Nanobody variants against a putative bacterial pterin-4-alpha-carbinolamine dehydratase

Target sequence: MSTTAEQLSQKKCAPCEGGVPPLSAQEARDLVAQVEGWVISDDGKRIRREWTAKHFKAAMEFLNRVAELAEEDGHHPDLHLSGYRHVTIELTTHAIGGLSENDFILAAKINRLPIAIRG

Starting nanobody: QVQLQESGGGLVQPGGSLRLSCAASGFTVSDYRMSWVRQAPGEGREWVSSIMAITGRPYYDDSVKGRFTIARDNVKNTLYLLMDSLKSDDTAVYYCTTLVPGRGNGSEKAVWGQGTQVTVSS

Predicted complex (target, then binder):
């Protein structure tokens, strides 16, 4: 009846702590195509995008704009700043242990935010 | 207050059809991804189908593709699951569910109906 790959596919949904099933792999693939620069993590539970800002102050200004947006939407990404100007943003929905439409909605809004990226 | 109410379940012969309804109150169904989930006796919950909020695009688990159709009626604020070619392993309690904003930081809230029983017996 089933193969190991089929058994590991989308049919196996562990009980979610938030109750709602995360996006299926197909749902996530269709949505990530709509948000330029974002990629799905290897485990399918997160999306991520990277930027290299002009300098430290530009990175911080961008991250503060992201923080304001996250507060408005009530959805909070993981923010990473390294190498003084390298920004990584990751999105997931902790309540369901995976991706939701909210992750992609916020990714789309983040994509419209200004960032100074060249020197 | 947000609520979901399923209806339309029942007893049906293999190969038969049913239409499930999920009436929503307190929010607009087109604003959120709406899902059908089922639970057979002694098993965990299994995702069946979803319809995306913005695009209205339907998605299905492989086990129901070609047999089930998810739809929403924005005028009646109701989600539907049209179930054709029913099999005995479709026997389950069917729930509609969605994730809406909660109160406070990071507080998405799951909304579930009480479920409707579908029994496919030979």
């Amino acid at each position: 009846m089933s193969t190991t790959a089929e058994q590991l596919s989308q049919k196996k949904c562990a009980p979610c702590e938030g109750g709602v099933p995360p996006l299926s792999a197909q749902e996530a693939r269709d949505l990530v195509a709509q948000v330029e620069g974002w990629v799905i993590s290897d485990d399918g539970k997160r999306i991520r995008r990277e930027w290299t800002a002009k300098h430290f102050k530009a990175a911080m200004e961008f991250l503060n704009r992201v923080a304001e947006l996250a507060e408005e939407d009530g959805h909070h990404p993981d923010l990473h700043l390294s190498g003084y100007r390298h920004v990584t943003i990751e999105l997931t929905t902790h309540a369901i242990g995976g991706l939701s439409e909210n992750d992609f909605i916020l990714a789309a809004k983040i994509n419209r935010l200004p960032i100074a990226i060249r020197g | 207050q947000v609520q979901l109410q399923e209806s339309g379940g029942g007893l049906v012969q293999p190969g038969g059809s049913l239409r499930l309804s999920c009436a929503a109150s307190g929010f607009t169904v087109s604003d959120y991804r709406m899902s059908w989930v089922r639970q057979a006796p002694g098993e965990g919950r299994e995702w069946v189908s979803s319809i995306m909020a913005i695009t209205g695009r339907p998605y299905y688990d492989d086990s129901v593709k070609g047999r089930f159709t998810i739809a929403r009626d924005n005028v009646k604020n109701t989600l539907y699951l049209l179930m054709d070619s029913l099999k005995s392993d479709d026997t389950a309690v069917y729930y509609c569910t969605t994730l809406v904003p909660g109160r406070g930081n990071g507080s998405e809230k799951a909304v579930w109906g009480q479920g409707t029983q579908v029994t496919v017996s030979s």

The site on the dehydratase combines helices and loops. The target's helices present acidic Glu27, Asp30 and Glu101 alongside Leu31, while its loops supply a largely nonpolar stretch from Gly19 to Leu23 and a patch around His75, His76 and Ile96. Numbering is sequential along each chain and follows no antibody scheme.

In the starting nanobody, Arg33 of CDR1 and Met52, Arg57 and Tyr59 of CDR2 face the acidic helices. Framework residues Val37, Trp47 and Trp112 lie against the nonpolar stretch, and CDR3 reaches the target's histidines.

All structures and binding effects here come from computation, not experiment. Each variant is made from, and compared with, the baseline, meaning the best design so far.

1. G106D is computed to be favorable and becomes the baseline. In CDR3, Gly106 only grazes target Gly74 and His76. Asp106 rests against His76, hydrogen-bonds to its side chain and backbone, and makes a main-chain hydrogen bond with the Gly74 backbone. A short polar side chain probably suits the hydrogen-bonding groups this target loop leaves available.

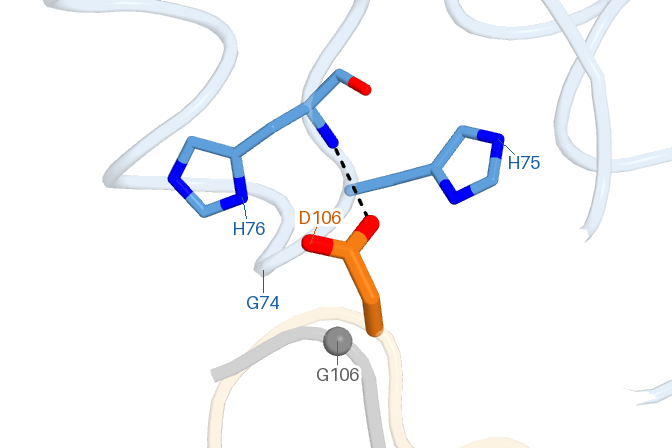
G106D beside target Gly74, His75 and His76, with the old side chain in gray, the new one in orange and target residues in blue. Each close-up shows one of several predicted models, with close polar atoms joined by dashes; the text goes by what most predictions agree on, which may be fewer bonds.

2. R57T makes the nanobody less likely to bind, by the model. Arg57 in CDR2 forms a salt bridge with target Asp30, whereas the shorter, neutral threonine finds no lasting partner. Binder Trp47 also loses touch with target Ser24, and binder Glu108 loses a hydrogen bond to target Asn102.

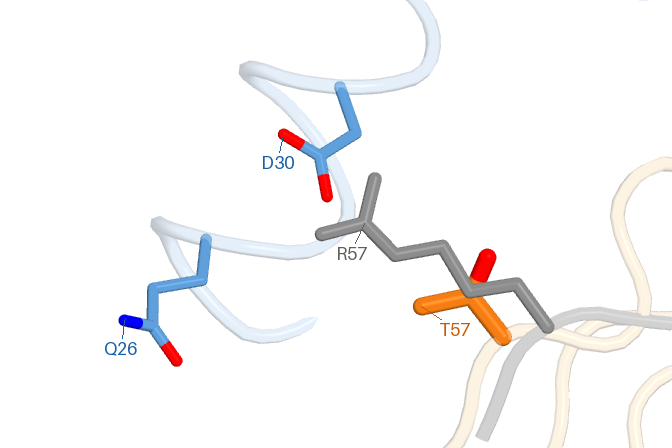
R57T with target Gln26 and Asp30.

3. T98I is computed to be unfavorable. Either side chain at this CDR3 position only brushes target Val20, so the direct contact explains little. Further along the loop, Asn105 stops resting on target His76, and Asp106 loses its bonds to the backbone of target Gly74 and His76. This suggests an indirect effect on the shape of CDR3.

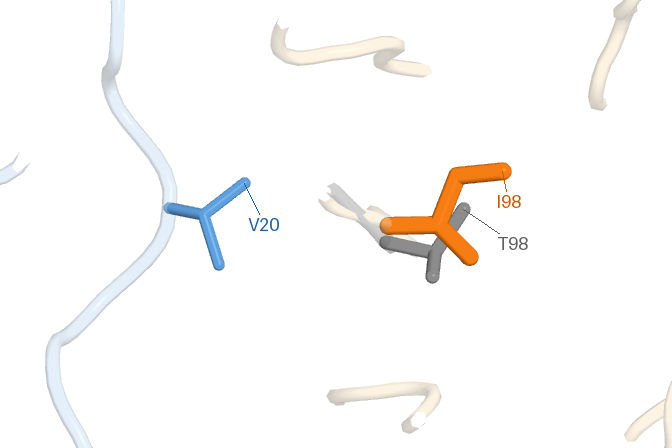
T98I next to target Val20.

4. N105P/E108L is more likely to bind, by the model, and both CDR3 mutations join the baseline. Glu108 gives up hydrogen bonds to target His75 and Asn102, and Leu108 instead sits against target Ala95. Asn105 rests on target His76, while Pro105 only skims it and Gly74. The nonpolar contact or a stiffer loop may outweigh these losses, but neither mutation is tested alone.

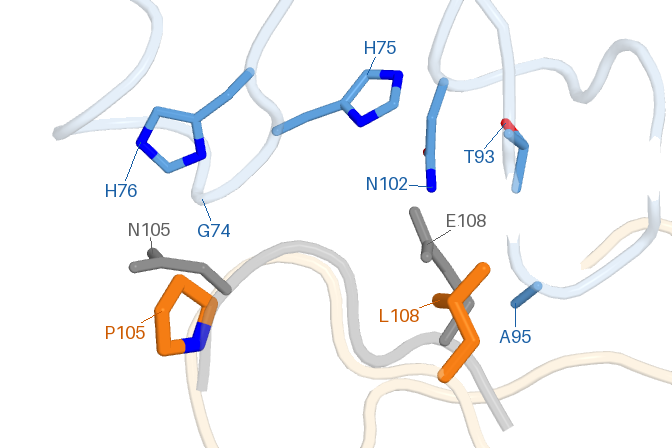
N105P/E108L among target Gly74, His75, His76, Ala95 and Asn102.

5. M52Y is computed to be strongly unfavorable. Met52 in CDR2 nestles among target Leu23, Glu27, Leu31 and Glu101. With tyrosine there, the nanobody cannot be placed reliably on the target. A large, rigid ring may not fit the space that the flexible methionine occupies.

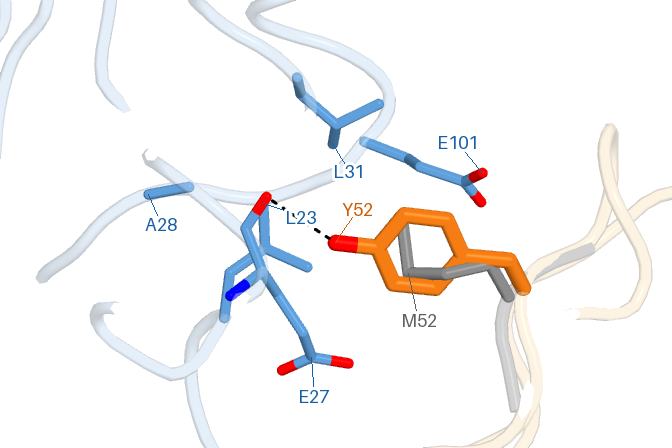
M52Y with target Leu23, Glu27, Leu31 and Glu101.

6. With R33I, the model finds binding far less likely. Arg33 in CDR1 forms a salt bridge with target Glu27, lies along Leu23 and hydrogen-bonds to the backbone of Pro21 and Pro22. An isoleucine side chain offers neither charge nor hydrogen-bond donors, and no dependable bound arrangement emerges.

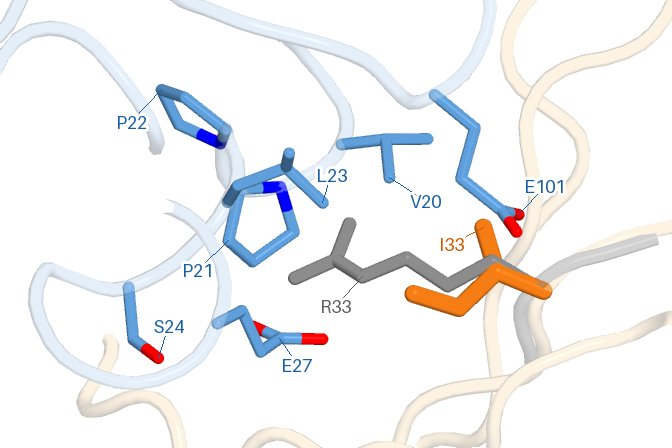
R33I, overlaid on the baseline complex, with target Pro21, Pro22, Leu23 and Glu27.

7. M52A/Y59N comes out as strongly unfavorable in the computation. In the baseline, Tyr59 of CDR2 spreads over target Gln26, Glu27 and Asp30 and hydrogen-bonds to Asp30, while Met52 reaches target Leu23 and Leu31. Both replacements are smaller and probably cover less of the helix. The variant's position on the target is uncertain, and the cost cannot be assigned to either mutation.

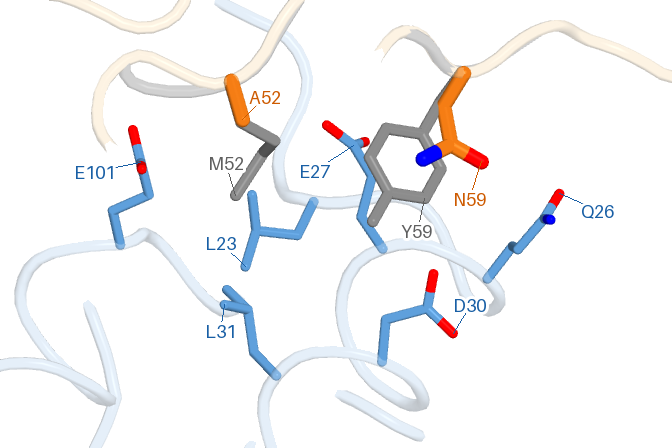
M52A/Y59N, overlaid on the baseline complex, with target Leu23, Gln26, Glu27, Asp30 and Leu31.

8. S50R leaves the design much less likely to bind, by the model. Ser50 in CDR2 has only a marginal contact with target Glu27. Arginine could in principle pair with that acid, yet the variant yields no trustworthy complex. There may be too little room, especially as binder Arg33 already engages the same glutamate.

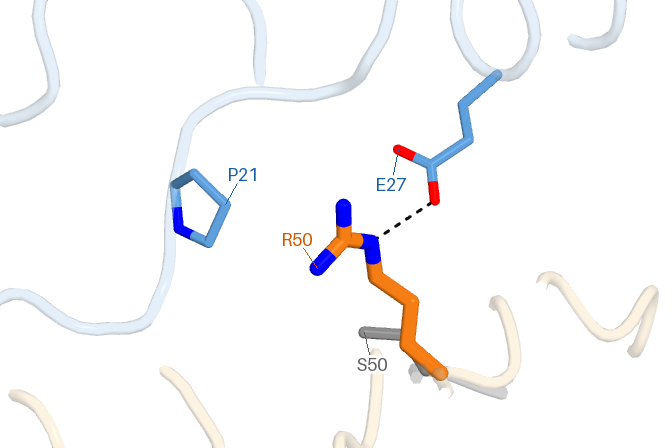
S50R near target Pro21 and Glu27.

9. R33V is computed to be highly unfavorable. Valine is too short and nonpolar to reproduce arginine's links to target Glu27 and the Pro21 and Pro22 backbone. As with isoleucine, the model settles on no clear way of binding, so there are no new contacts to interpret.

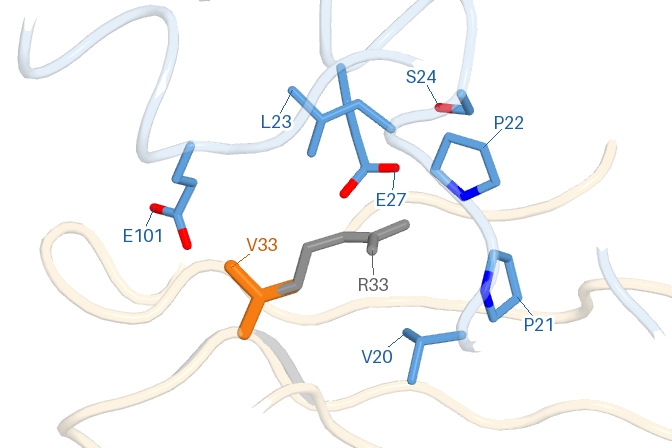
R33V, overlaid on the baseline complex, with target Pro21, Pro22, Leu23 and Glu27.

10. M52H/A53K is less likely to bind, by the model. In CDR2, His52 keeps contact with target Glu27, Leu31 and Glu101 and adds a hydrogen bond to Glu27, but no longer reaches Leu23. Lys53 leans on target Glu101 without forming a salt bridge, and the backbone hydrogen bond made by Ala53 is gone. That loss or the added polarity at position 52 could be responsible.

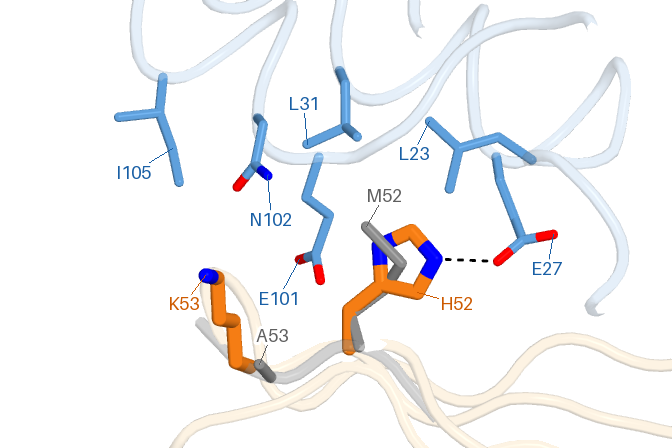
M52H/A53K with target Leu23, Glu27, Leu31 and Glu101.

11. For R33S, the computed effect is strongly unfavorable. Serine can donate a hydrogen bond, but it presumably cannot span the distance from the target's proline backbone to Glu27 as arginine does. The predicted complex is too uncertain to show any substitute contacts.

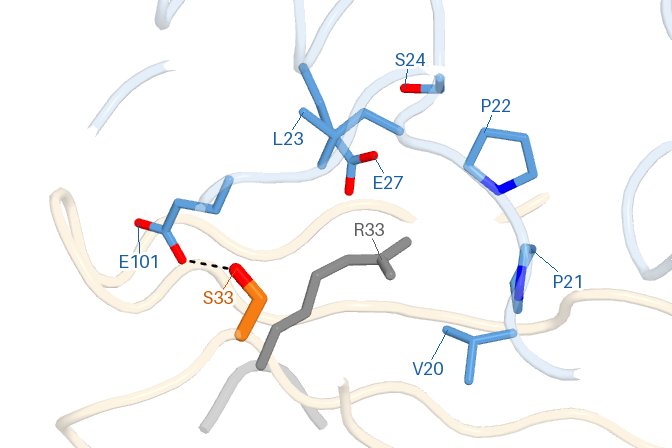
R33S facing target Pro21, Pro22, Leu23 and Glu27.

12. R33K/T98A is far less likely to bind, by the model. Lys33 retains the salt bridge to target Glu27 and the Leu23 contact, but not the bonds to the Pro21 and Pro22 backbone. Ala98 loses threonine's faint contact with target Val20. In the framework, Val37 and Trp47 both part from target Pro21, and Trp47 from Ser24. Charge alone seems insufficient at position 33, although T98A may share the cost.

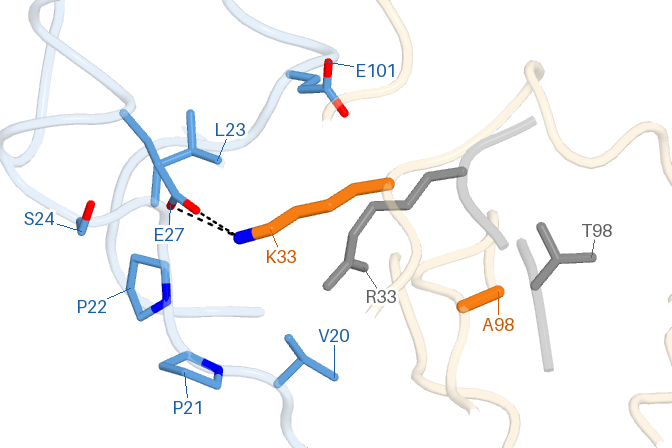
R33K/T98A with target Val20, Pro21, Pro22, Leu23, Ser24 and Glu27.

13. R33H is computed to be very unfavorable. His33 touches target Leu23 and Glu101 and hydrogen-bonds to Glu27, but the salt bridge and the bonds to the proline backbone disappear, and the nanobody shifts on the target. Arginine's reach probably helps hold the two proteins in register.

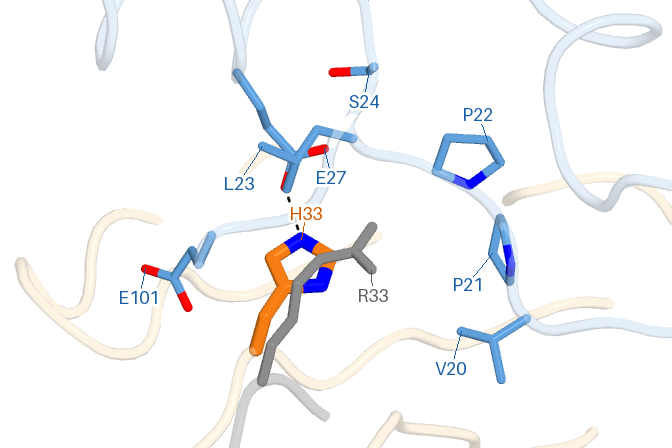
R33H amid target Pro21, Pro22, Leu23, Glu27 and Glu101.

14. M52L makes binding more likely, by the model, and is carried into the baseline. Leu52 keeps methionine's contacts with target Glu27, Leu31 and Glu101 and drops the one with Leu23. The contacts alone do not explain the gain. Leucine is similar in size but less flexible, so it may give up less freedom on entering the same space.

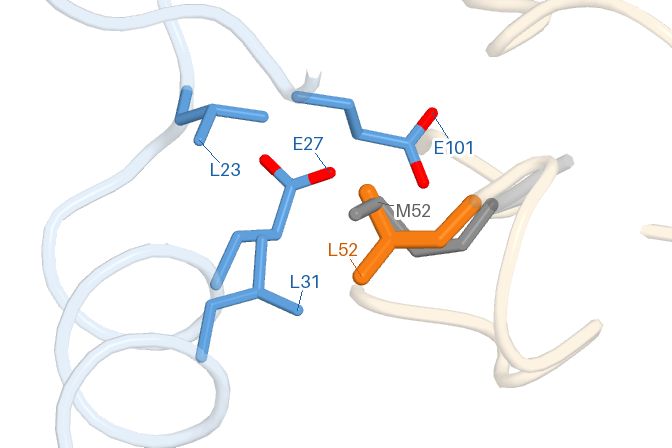
M52L with target Leu23, Glu27, Leu31 and Glu101.

15. L52I/Y59S is computed to be strongly unfavorable. Ile52 meets the same target residues as leucine. Ser59 touches and hydrogen-bonds to target Glu27, but lacks tyrosine's hold on Gln26 and Asp30. A backbone hydrogen bond gained from binder Arg33 to target Glu101 does not compensate. The contacts point toward the missing ring, though isoleucine's different branching may also matter.

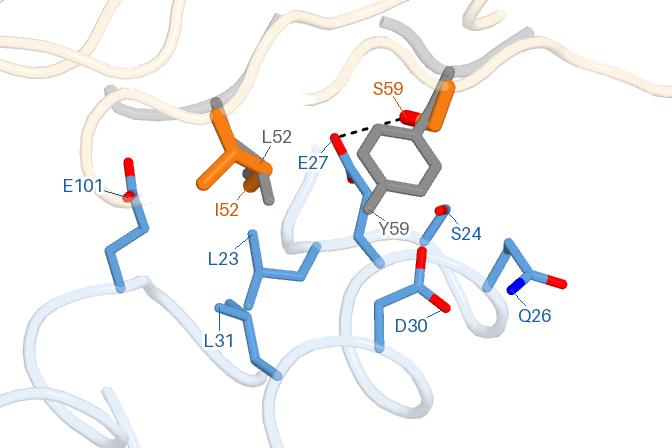
L52I/Y59S with target Gln26, Glu27, Asp30, Leu31 and Glu101.

16. With Y59N/T97M, the design is much less likely to bind, by the model. Asn59 contacts only target Glu27, while Met97 in CDR3 sits against target Val20 as threonine does. The nanobody moves: Arg33 loses its salt bridge to target Glu27 and its bond to the Pro22 backbone, and binder Val37 leaves target Pro21. New contacts from binder Trp47 to target Val20 and from binder Asp106 to target His75 do not offset this. Either mutation could drive the movement.

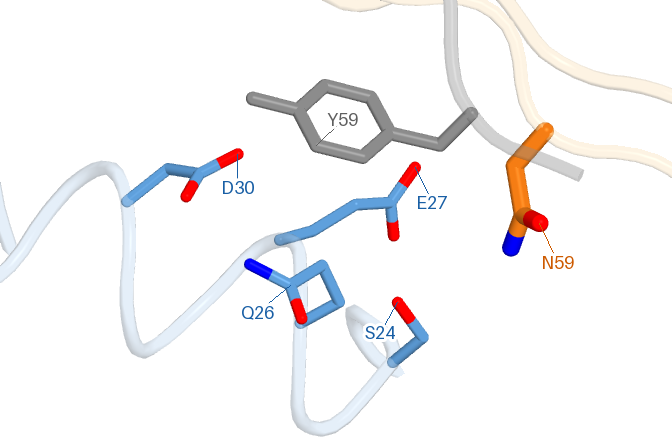
The Y59N mutation beside target Ser24, Gln26, Glu27 and Asp30.

17. R33K/T97V is highly unfavorable, as computed. Val97 preserves the contact with target Val20. Lys33 again keeps target Glu27 and Leu23 but misses the Pro21 and Pro22 backbone. Its own backbone gains a hydrogen bond to target Glu101, and binder Trp112 gains one to the backbone of target Gly18. Both lysine variants thus suggest that the bonds to the prolines matter, though neither isolates R33K.

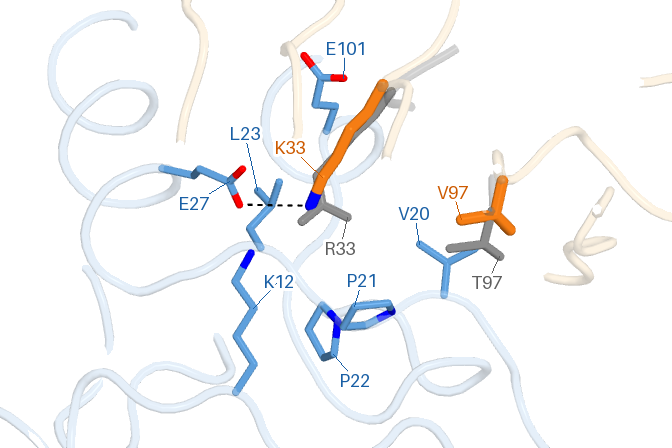
R33K/T97V with target Val20, Pro21, Pro22, Leu23, Glu27 and Glu101.

18. S107D is computed to be about neutral and is not carried forward. Neither serine nor aspartate at this CDR3 position keeps a consistent contact with the target. Neighboring Asp106 picks up a hydrogen bond to target His75, with no evident benefit.

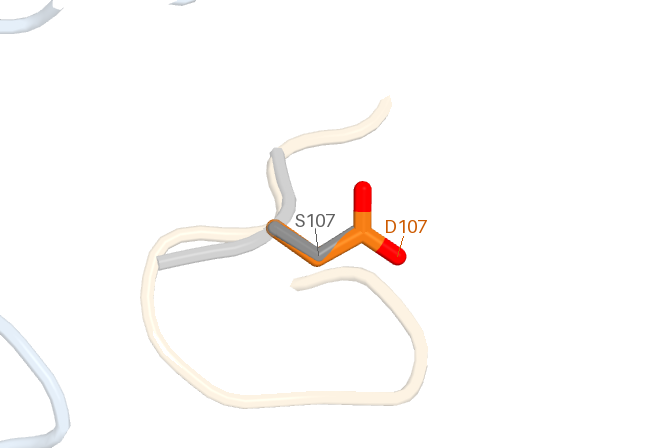
S107D, with the baseline nanobody overlaid on the variant complex and no target residue near enough to draw.

The best design overall is variant 14, which carries M52L/N105P/G106D/E108L. By the model it is far more likely to bind than the start, and its interface is predicted with confidence.

Final nanobody: QVQLQESGGGLVQPGGSLRLSCAASGFTVSDYRMSWVRQAPGEGREWVSSILAITGRPYYDDSVKGRFTIARDNVKNTLYLLMDSLKSDDTAVYYCTTLVPGRGPDSLKAVWGQGTQVTVSS

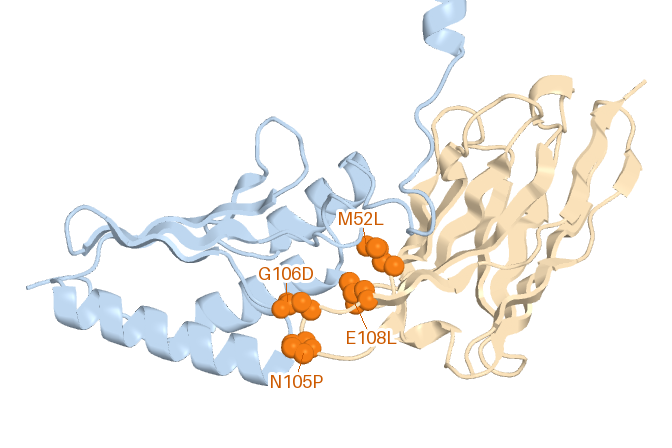
The whole final complex, with the target in pale blue, the nanobody in pale orange and the M52L/N105P/G106D/E108L side chains as orange spheres.

Against this target, the predictions most consistently favor arginine at binder position 33, where one side chain pairs with target Glu27 and bonds to the Pro21 and Pro22 backbone. In CDR2 they favor a medium-sized aliphatic residue at 52, with leucine the best tried, and arginine at 57 opposite target Asp30. Tyrosine at 59 also appears preferred for covering the helix, although it is only ever replaced alongside another mutation.

In CDR3, the predictions favor aspartate at 106 against target Gly74 and His76, proline at 105 together with leucine at 108, and the original threonine at 98. Binder Val37, Trp47, Thr97, Leu99 and Trp112 cover the target's nonpolar loop, and the backbones of Ala53 and Ile54 bond to target Glu101, but none of these positions is tested alone.

The predictions argue against replacing Arg33, putting a bulky ring at 52 or arginine at 50, and shortening the side chains at 57 or 59. Although the site is acidic, both variants that add positive charge fare worse, so reach and fit appear to count as much as charge.